Engineer: The target is a PepSY domain-containing protein from Phyllobacterium: MTRNTMQTAPADLQLACSSAAATKFGGDHASALPVSSAAVDGGKYQIILEAKGQRSTCLIDQAGTVLSLEKV

The starting antibody Fv, numbered sequentially along each chain, is: VH: EVQLVESGGGLVQPGGSLRLSCAASGFDIDDYFIHWVRQAPGKGLEWVARILAVVGITRYADSVKGRFTISADTSKNTAYLQMNSLRAEDTAVYYCARENKIIGISDDNDFYWGQGTLVTVSS VL: DIQMTQSPSSLSASVGDRVTITCRASQDLSKLGKNLLAWYQQKPGKAPKLLIYWASTLQSGVPSRFSGSGSGTDFTLTISSLQPEDFATYYCQQRDDSSWTFGQGTKVEIK

A model of the two together, with the target as the first chain:
């Protein structure tokens, strides 16, 4: 069961990804913001974050668990 | 030093209410899931609820859904469990615990548990 | 909910014995190459203490006589040579989804 099969992730999951990026990558990513999102298999979302010209990808599930978080 | 301190337990009559607190120090609760887990006297561990504090995403065990509410006040670095419509079977020691919100990060695999607070529901 | 079945519910053993406790999940606990299964030790009046996470990874500070094995749905905690401080109750716990589920516990008593 997923919240939505369209491309856009719910706002709370996008913000959870931004928070996780700030935690994992440190102060430069404290301002990381979602710039795109897409639904992926298994009820998950892939969210692209950007801070100061650098990008990262966040894979997150419906419960808010960050399954992967990597700089691009 | 990472610590979690539960408070607010006590004796309450069936149908009553209590609010438990889980005060965190040594870390920011925004970075974690905070859980409540309970243990009835002489019984095993039973998960109750969790919250992702930074955005307020919650989950509840079926046994407490509709009666208990988990919440967080990030400015006080504290999570809460509001317990309403209490029943005798809610009698337990209540622990709070943290869990890393990012799976697979080795540095964040430590789980910390508080020492627990006793709730007794009795006439 | 994922059901966790732990066996035995209790056992008696002597210092130096090898002790084996099993845990079975009603669903596969694999996620991204990790088995989201933890083992805890609990002594009376104390909070649970994490021993093993990801089924087989030993928590920092836990003696090497503790080990975990298994994958998918079937998991084992082993104490290779039981010490006096190991008499306690042990719980397995799944961490796979939006909830936690514990086994019913195994009490390890001195013979």
């Amino acid at each position: 069961m997923t919240r939505n099969t369209m491309q856009t992730a719910p706002a709370d999951l996008q913000l959870a990804c931004s928070s996780a990026a700030a935690t994992k990558f440190g102060g430069d990513h404290a301002s990381a913001l979602p710039v795109s999102s897409a639904a992926v298999d298994g009820g998950k979302y892939q969210i692209i974050l950007e801070a100061k010209g650098q990008r990262s990808t966040c894979l997150i599930d419906q419960a808010g668990t960050v399954l992967s978080l990597e700089k691009v | 030093e990472v610590q979690l301190v539960e408070s607010g337990g006590g004796l309450v009559q069936p149908g009553g209410s209590l609010r438990l607190s889980c005060a965190a120090s040594g870390f920011d609760i925004d970075d974690y899931f905070i859980h409540w887990v309970r243990q009835a006297p002489g019984k095993g561990l039973e998960w109750v609820a969790r919250i992702l504090a930074v955005v307020g995403i919650t989950r509840y065990a079926d046994s407490v859904k509709g009666r208990f509410t988990i919440s967080a006040d990030t400015s006080k670095n504290t999570a809460y469990l509001q317990m309403n419509s209490l029943r005798a079977e809610d009698t337990a020691v209540y622990y709070c615990a943290r869990e890393n919100k990012i799976i697979g990060i080795s540095d964040d695999n430590d789980f910390y548990w508080g020492q627990g607070t006793l709730v007794t529901v009795s006439s | 909910d994922i059901q966790m079945t732990q066996s035995p519910s209790s056992l008696s053993a002597s210092v130096g014995d090898r002790v084996t406790i099993t845990c079975r999940a009603s669903q596969d606990l694999s996620k991204l190459g990790k088995n989201l299964l933890a083992w805890y030790q609990q002594k009376p009046g104390k909070a649970p203490k994490l021993l093993i996470y990801w089924a087989s990874t030993l928590q920092s500070g836990v003696p090497s006589r503790f080990s975990g094995s298994g994958s998918g749905t079937d998991f084992t905690l082993t104490i290779s040579s039981l010490q006096p401080e190991d008499f306690a109750t042990y719980y397995c716990q799944q961490r796979d989804d939006s909830s936690w589920t514990f086994g019913q516990g195994t009490k390890v008593e001195i013979k």

Analyst: Every structure and outcome here comes from computation, not from an assay.

Engineer: The first mutant takes VH phenylalanine 33 to leucine, VH isoleucine 57 to leucine and VL leucine 32 to phenylalanine. The originals touch target Gly64 and Thr65, Asp12, and Leu67, respectively. Does it bind better?

Analyst: No, predicted binding is worse. No reliable pose emerges, and no single mutation can be blamed.

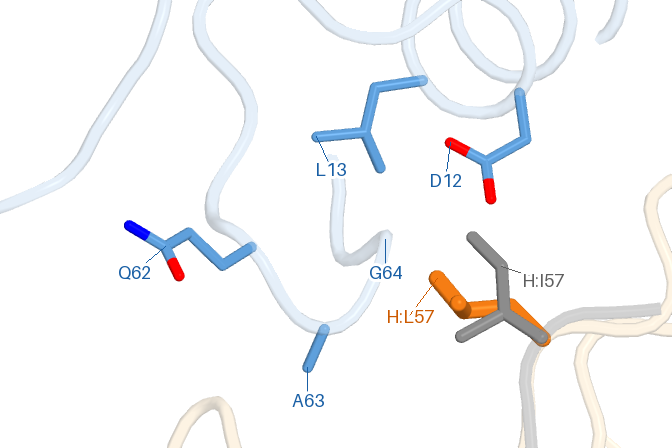
VH isoleucine 57 to leucine near target Asp12 and Ala63, with the old side chain gray, the new orange and target residues blue. Here and below, any dashes link polar atoms that lie close in one sampled model; the discussion ignores those that don't recur across predictions.

Engineer: Take VH glutamate 99 to serine, VH lysine 101 to glutamine and VL leucine 32 to asparagine. Glu99 has no steady contact, Lys101 touches target Ser19, Ala20 and Val66, and Leu32 meets target Leu67. How does that compare?

Analyst: It is predicted to bind far better and becomes the parent. VH Gln101 keeps the backbone pairing with target Val66 and adds hydrogen bonds to the Ala16 and Gly64 backbones. VL Asn32 bonds to the target's Leu67 backbone, while VH Ser99 makes no steady contact. Amides plausibly suit this exposed backbone, though the mutations share the credit.

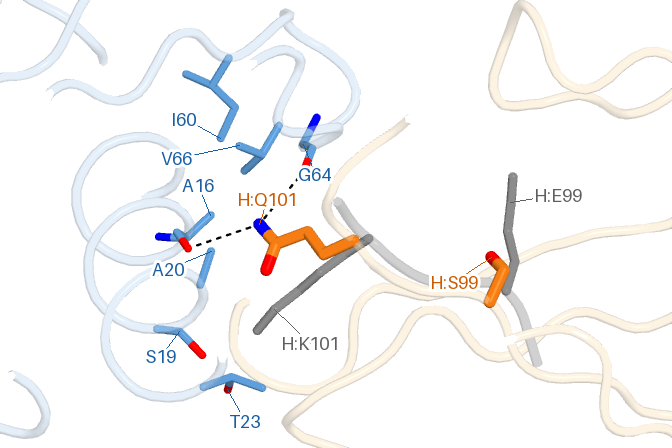
VH lysine 101 to glutamine and glutamate 99 to serine, with target Ala16, Gly64 and Val66.

Engineer: VH Ile103 rests on target Thr65 and Leu67 and pairs backbones with Val66. Is isoleucine 103 to proline likely to be stickier?

Analyst: No, likely less sticky in the model. Only its Thr65 contact survives. Proline has no backbone NH to donate, which probably breaks the pairing with the target strand.

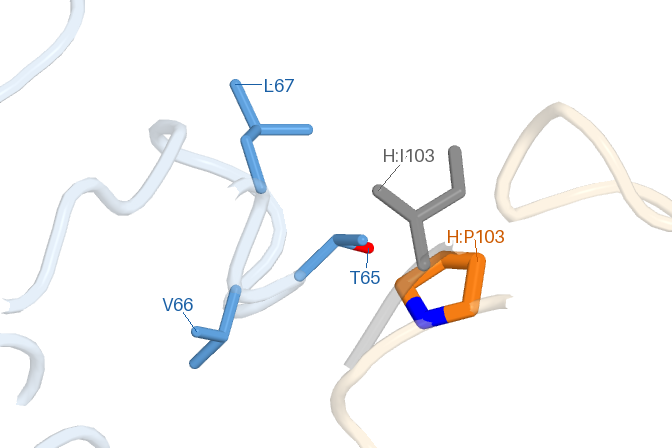
VH isoleucine 103 to proline beside target Thr65, Val66 and Leu67.

Engineer: VH Phe33 touches target Thr65, and VH Leu52 grazes Ala16 and Gly64. Do phenylalanine 33 to aspartate and leucine 52 to phenylalanine improve binding?

Analyst: No, predicted binding stays about the same. Asp33 loses contact while Phe52 settles against target Ala16, so losses and gains may cancel.

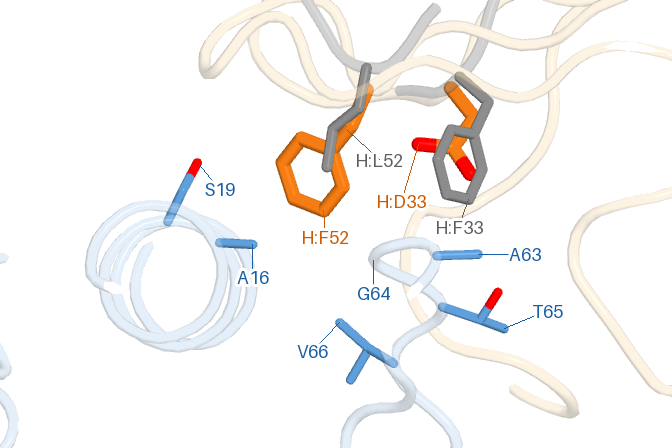
VH leucine 52 to phenylalanine and phenylalanine 33 to aspartate, with target Ala16 and Thr65.

Engineer: VH Ser106 has no steady target contact. After serine 106 to aspartate, how does binding compare?

Analyst: The prediction is better, making this the parent. Asp106 makes no steady contact either, so the contacts don't explain the gain.

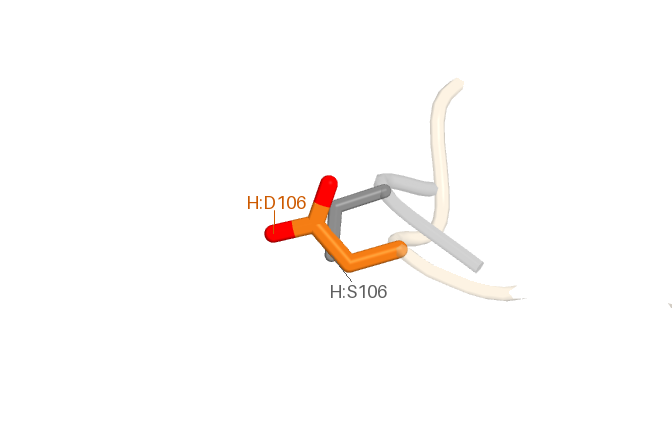
VH serine 106 to aspartate, with no target residue close enough to show.

Engineer: Combine VH isoleucine 103 to proline, at the contact with target residues 65 to 67, and VH phenylalanine 111 to threonine, which replaces a noncontacting residue. Likely stickier?

Analyst: No, it is modelled as far less sticky. Pro103 again loses target Val66 and Leu67. Thr111 stays off the target, but removing the ring might unsettle the loop.

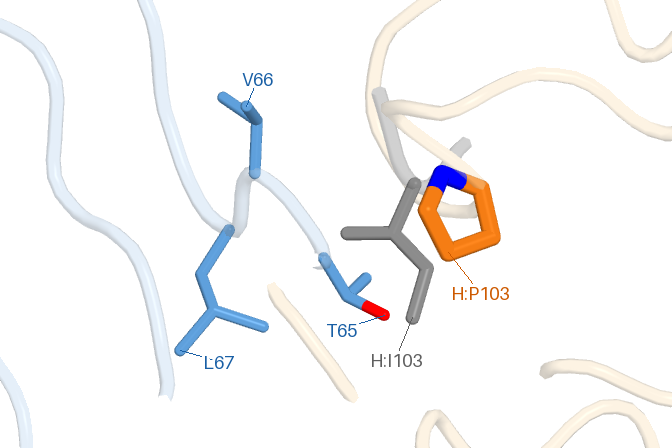
VH isoleucine 103 to proline against target Thr65, Val66 and Leu67.

Engineer: VH Val55 lies against target Asp12, Leu15 and Ala16. Does valine 55 to alanine help?

Analyst: No, computed binding is about level. Ala55 reaches only Asp12, suggesting the other helix contacts here matter little.

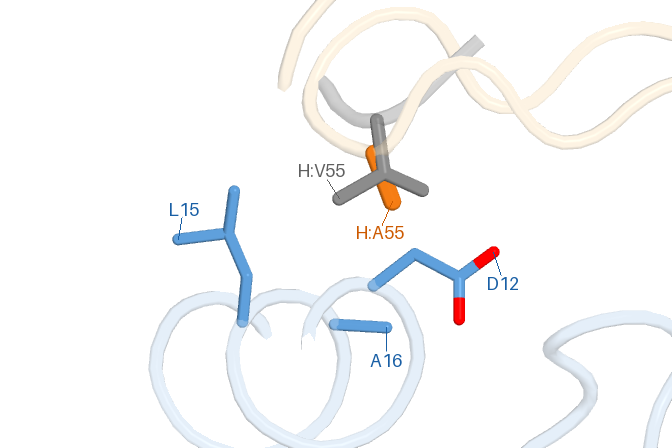
VH valine 55 to alanine beside target Asp12, Leu15 and Ala16.

Engineer: VH Arg50 hydrogen-bonds to target Ala63 and Thr65, and VH Gln101 to Ala16, Gly64 and Val66. How do arginine 50 to serine and glutamine 101 to methionine compare with the parent?

Analyst: Predicted binding is far worse, with no dependable pose. Serine is probably too short for arginine's bonds, and methionine cannot replace the amide's.

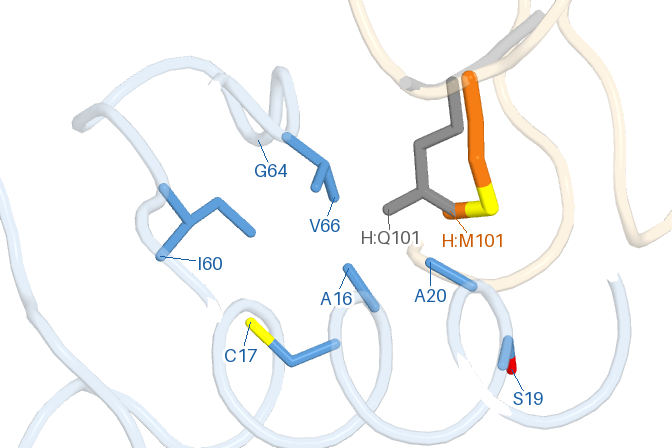
VH glutamine 101 to methionine near target Ala16, Gly64 and Val66.

Engineer: VH Phe33 covers target Gly64 and Thr65, and VH Ile57 meets Asp12 and Ala63. Are phenylalanine 33 to tryptophan and isoleucine 57 to proline likely to be stickier?

Analyst: No, far less sticky by prediction, and the placement is uncertain. Tryptophan may crowd the site, or proline may distort its loop.

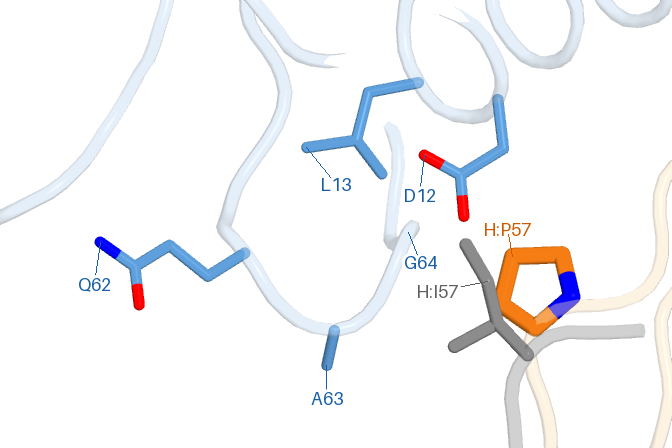
VH isoleucine 57 to proline near target Asp12 and Ala63.

Engineer: In VH, take leucine 52 to serine, isoleucine 57 to lysine and glutamine 101 to threonine. The originals touch target Gly64; Asp12 and Ala63; and Ala16, Gly64 and Val66. Does binding go up?

Analyst: No, it falls steeply in the model. Lys57 forms a salt bridge with target Asp12, but Ser52 loses contact and Thr101 keeps only the backbone pairing. The new charge pair apparently cannot cover the losses.

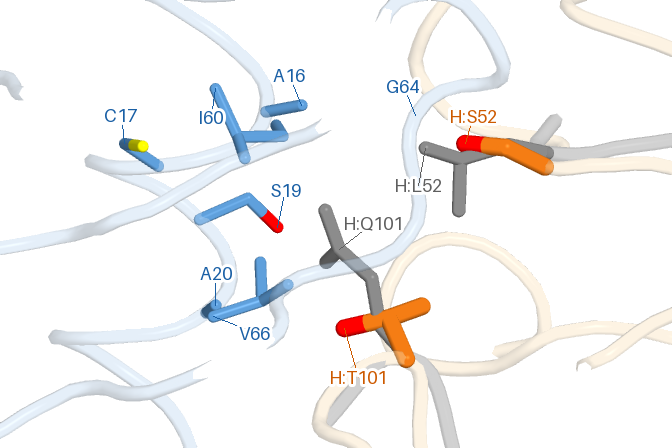
VH glutamine 101 to threonine and leucine 52 to serine, with target Ala16, Gly64 and Val66.

Engineer: And VH glutamine 101 to leucine alone, replacing the amide that bonds to target Ala16 and Gly64? How does it compare?

Analyst: It is expected to bind worse. Leu101 nestles against target Ala16 and Ala20 and still pairs with Val66, but both side-chain hydrogen bonds vanish. That suggests filling the space is not enough.

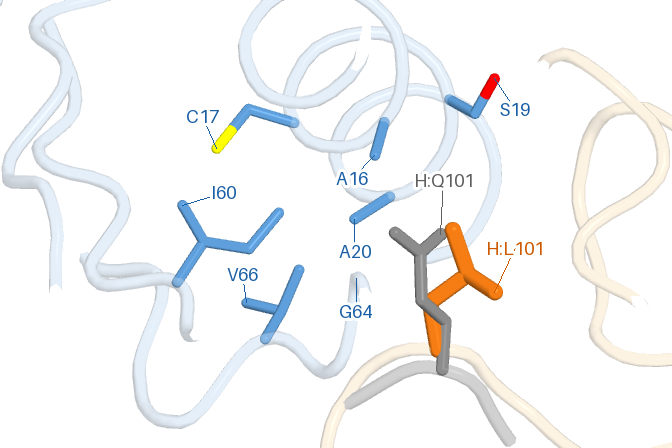
VH glutamine 101 to leucine among target Ala16, Ala20 and Val66.

Engineer: Beside Gln101 and its backbone partners, VH Ile102 touches target Ala20, Lys24 and Val66. Are VH glutamine 101 to serine and isoleucine 102 to alanine likely to be stickier?

Analyst: No, predicted binding is far weaker, without a trustworthy pose. Shortening both probably sacrifices polar reach and nonpolar packing together.

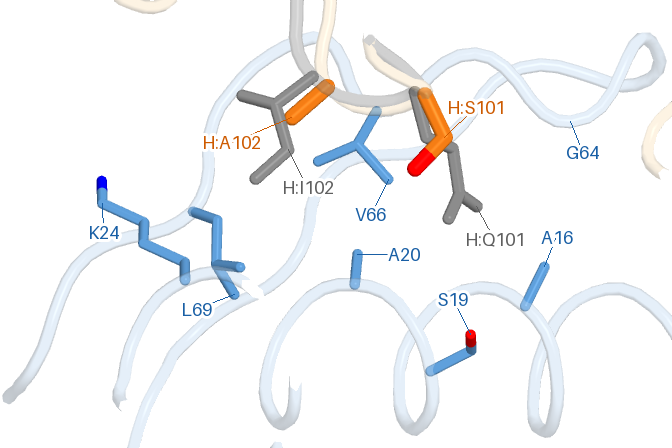
VH glutamine 101 to serine and isoleucine 102 to alanine, overlaid on the parent's pose near target Ala20 and Val66.

Engineer: Pair VH valine 55 to alanine, at target Asp12, Leu15 and Ala16, with VL serine 98 to alanine, where serine brushes target Ala63. Does that bind better?

Analyst: Yes, predicted binding rises, and this becomes the parent. VH Ala55 touches target Asp12 and Ala16, VH Leu52 and Gln101 now also lean on Ala16, and VL Ala98 still only brushes Ala63. Since Ala55 alone is neutral, the gain seems to need Ala98, by itself or in combination.

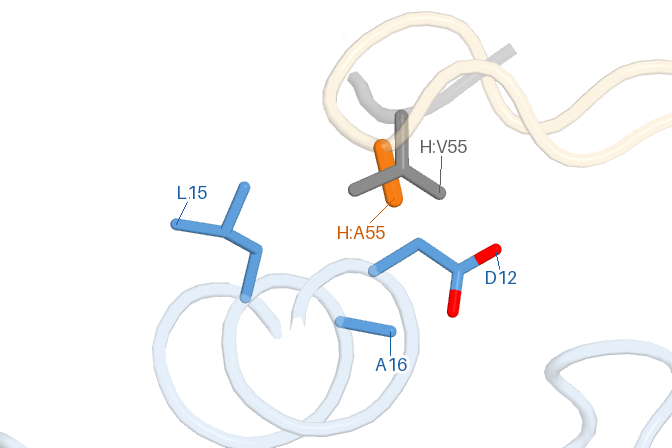
VH valine 55 to alanine with target Asp12, Leu15 and Ala16.

Engineer: VH Ile103 holds target residues 65 to 67, while VH Ile105 has no steady contact. Following isoleucine 103 to proline and isoleucine 105 to tyrosine, how does binding compare?

Analyst: It comes out worse in the prediction. Tyr105 lies against target Lys24 and bonds to its backbone, but that apparently cannot offset Pro103 losing Val66 and Leu67.

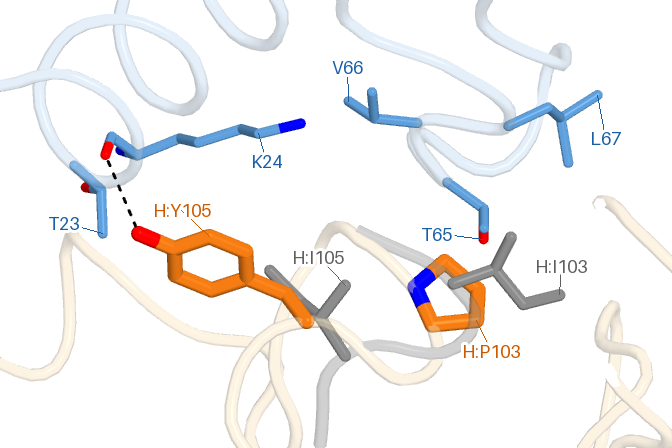
VH isoleucine 103 to proline and isoleucine 105 to tyrosine, with target Lys24, Val66 and Leu67.

Engineer: Are VH isoleucine 105 to tyrosine and VL aspartate 97 to glycine likely to be stickier? Neither original steadily touches the target.

Analyst: No, modelled binding is essentially unchanged. Tyr105 reaches target Lys24 and Gly97 makes no steady contact. An extra peripheral contact seems to add little.

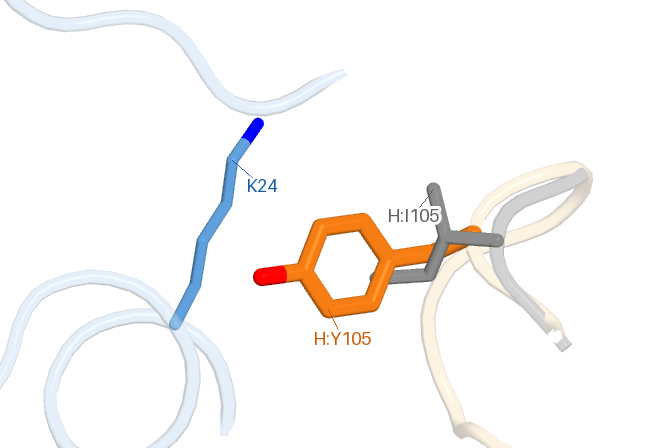
VH isoleucine 105 to tyrosine beside target Lys24.

Engineer: In VH, consider phenylalanine 33 to histidine, arginine 50 to tyrosine and leucine 52 to glutamate. The originals touch target Gly64 and Thr65; Ala63 and Thr65; and Ala16. Any improvement?

Analyst: No, predicted binding is far worse, and no convincing pose appears. Losing arginine's bonds or putting a charge against Ala16 could each contribute.

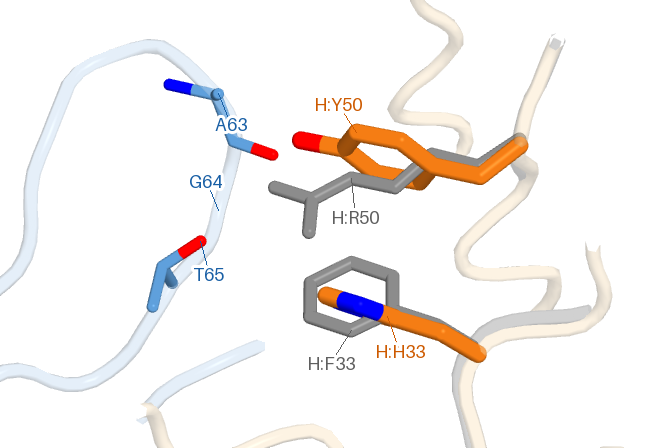
VH phenylalanine 33 to histidine and arginine 50 to tyrosine, overlaid on the parent's pose near target Ala63, Gly64 and Thr65.

Engineer: How about VH arginine 50 to leucine, valine 54 to histidine and glutamine 101 to tryptophan? Val54 touches target Ser19, Arg50 bonds to Ala63 and Thr65, and Gln101 to Ala16, Gly64 and Val66.

Analyst: It is computed to bind far worse than the parent, with its placement unresolved. Two hydrogen-bonding side chains go at once, and tryptophan may not fit between the target's helix and strand.

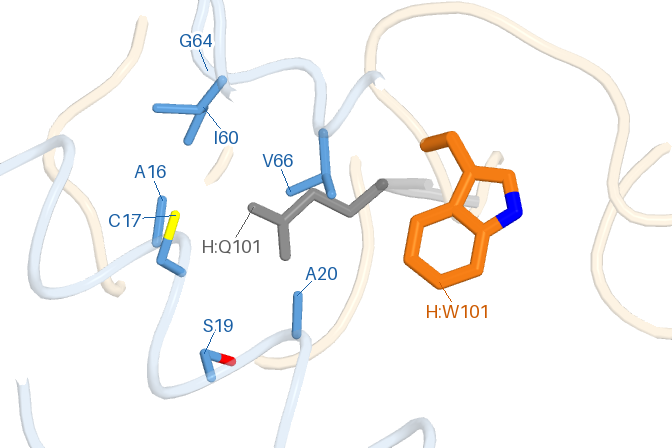
VH glutamine 101 to tryptophan, overlaid on the parent's pose near target Ala16, Gly64 and Val66.

Engineer: Are VH phenylalanine 33 to isoleucine, arginine 50 to leucine and isoleucine 102 to valine likely to be stickier? The originals meet target Gly64 and Thr65; Ala63 and Thr65; and Ala20, Lys24 and Val66.

Analyst: No, far less sticky in the model, and the pose changes. Val102 now meets target Ala11, Gln14 and Leu15, Ile33 grazes target Leu33, and Leu50 loses contact. Arg50 may help fix the orientation, though it is never changed alone.

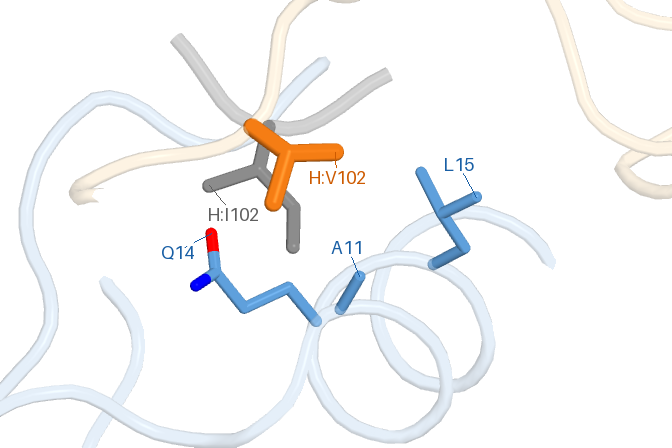
VH isoleucine 102 to valine, with the parent overlaid on the new pose near target Ala11, Gln14 and Leu15.

Engineer: Which design is best overall?

Analyst: The one carrying VH Ala55, Ser99, Gln101 and Asp106 with VL Asn32 and Ala98, predicted to bind far better than the start: VH: EVQLVESGGGLVQPGGSLRLSCAASGFDIDDYFIHWVRQAPGKGLEWVARILAVAGITRYADSVKGRFTISADTSKNTAYLQMNSLRAEDTAVYYCARSNQIIGIDDDNDFYWGQGTLVTVSS VL: DIQMTQSPSSLSASVGDRVTITCRASQDLSKNGKNLLAWYQQKPGKAPKLLIYWASTLQSGVPSRFSGSGSGTDFTLTISSLQPEDFATYYCQQRDDASWTFGQGTKVEIK

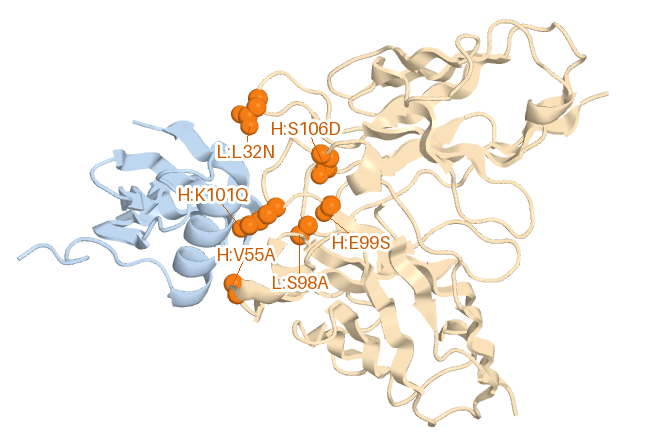
The final complex, with the target pale blue, the binder pale orange and side chains differing from the start as orange spheres.

Engineer: What does this target want from a binder?

Analyst: The predictions favor hydrogen bonds to its exposed backbone from Gln62 to Leu67, with nonpolar packing along the neighboring helix. VH 101 does best as glutamine, linking target Ala16 and Gly64. VH Ile103 supplies backbone pairing with Val66, and VH Ile102 packs between that residue and the helix. VH Arg50, VH Arg59 and VL Asn32 add polar bonds, though their individual worth is not isolated. VH 55 can be small, and VH Asp106 and VL Ala98 are favored despite little or no contact.

Avoid proline at VH 103 and nonpolar or short replacements at VH 101, and be wary of removing VH Arg50. In these predictions, new contacts with target Asp12 or Lys24 do not make up for lost backbone bonds.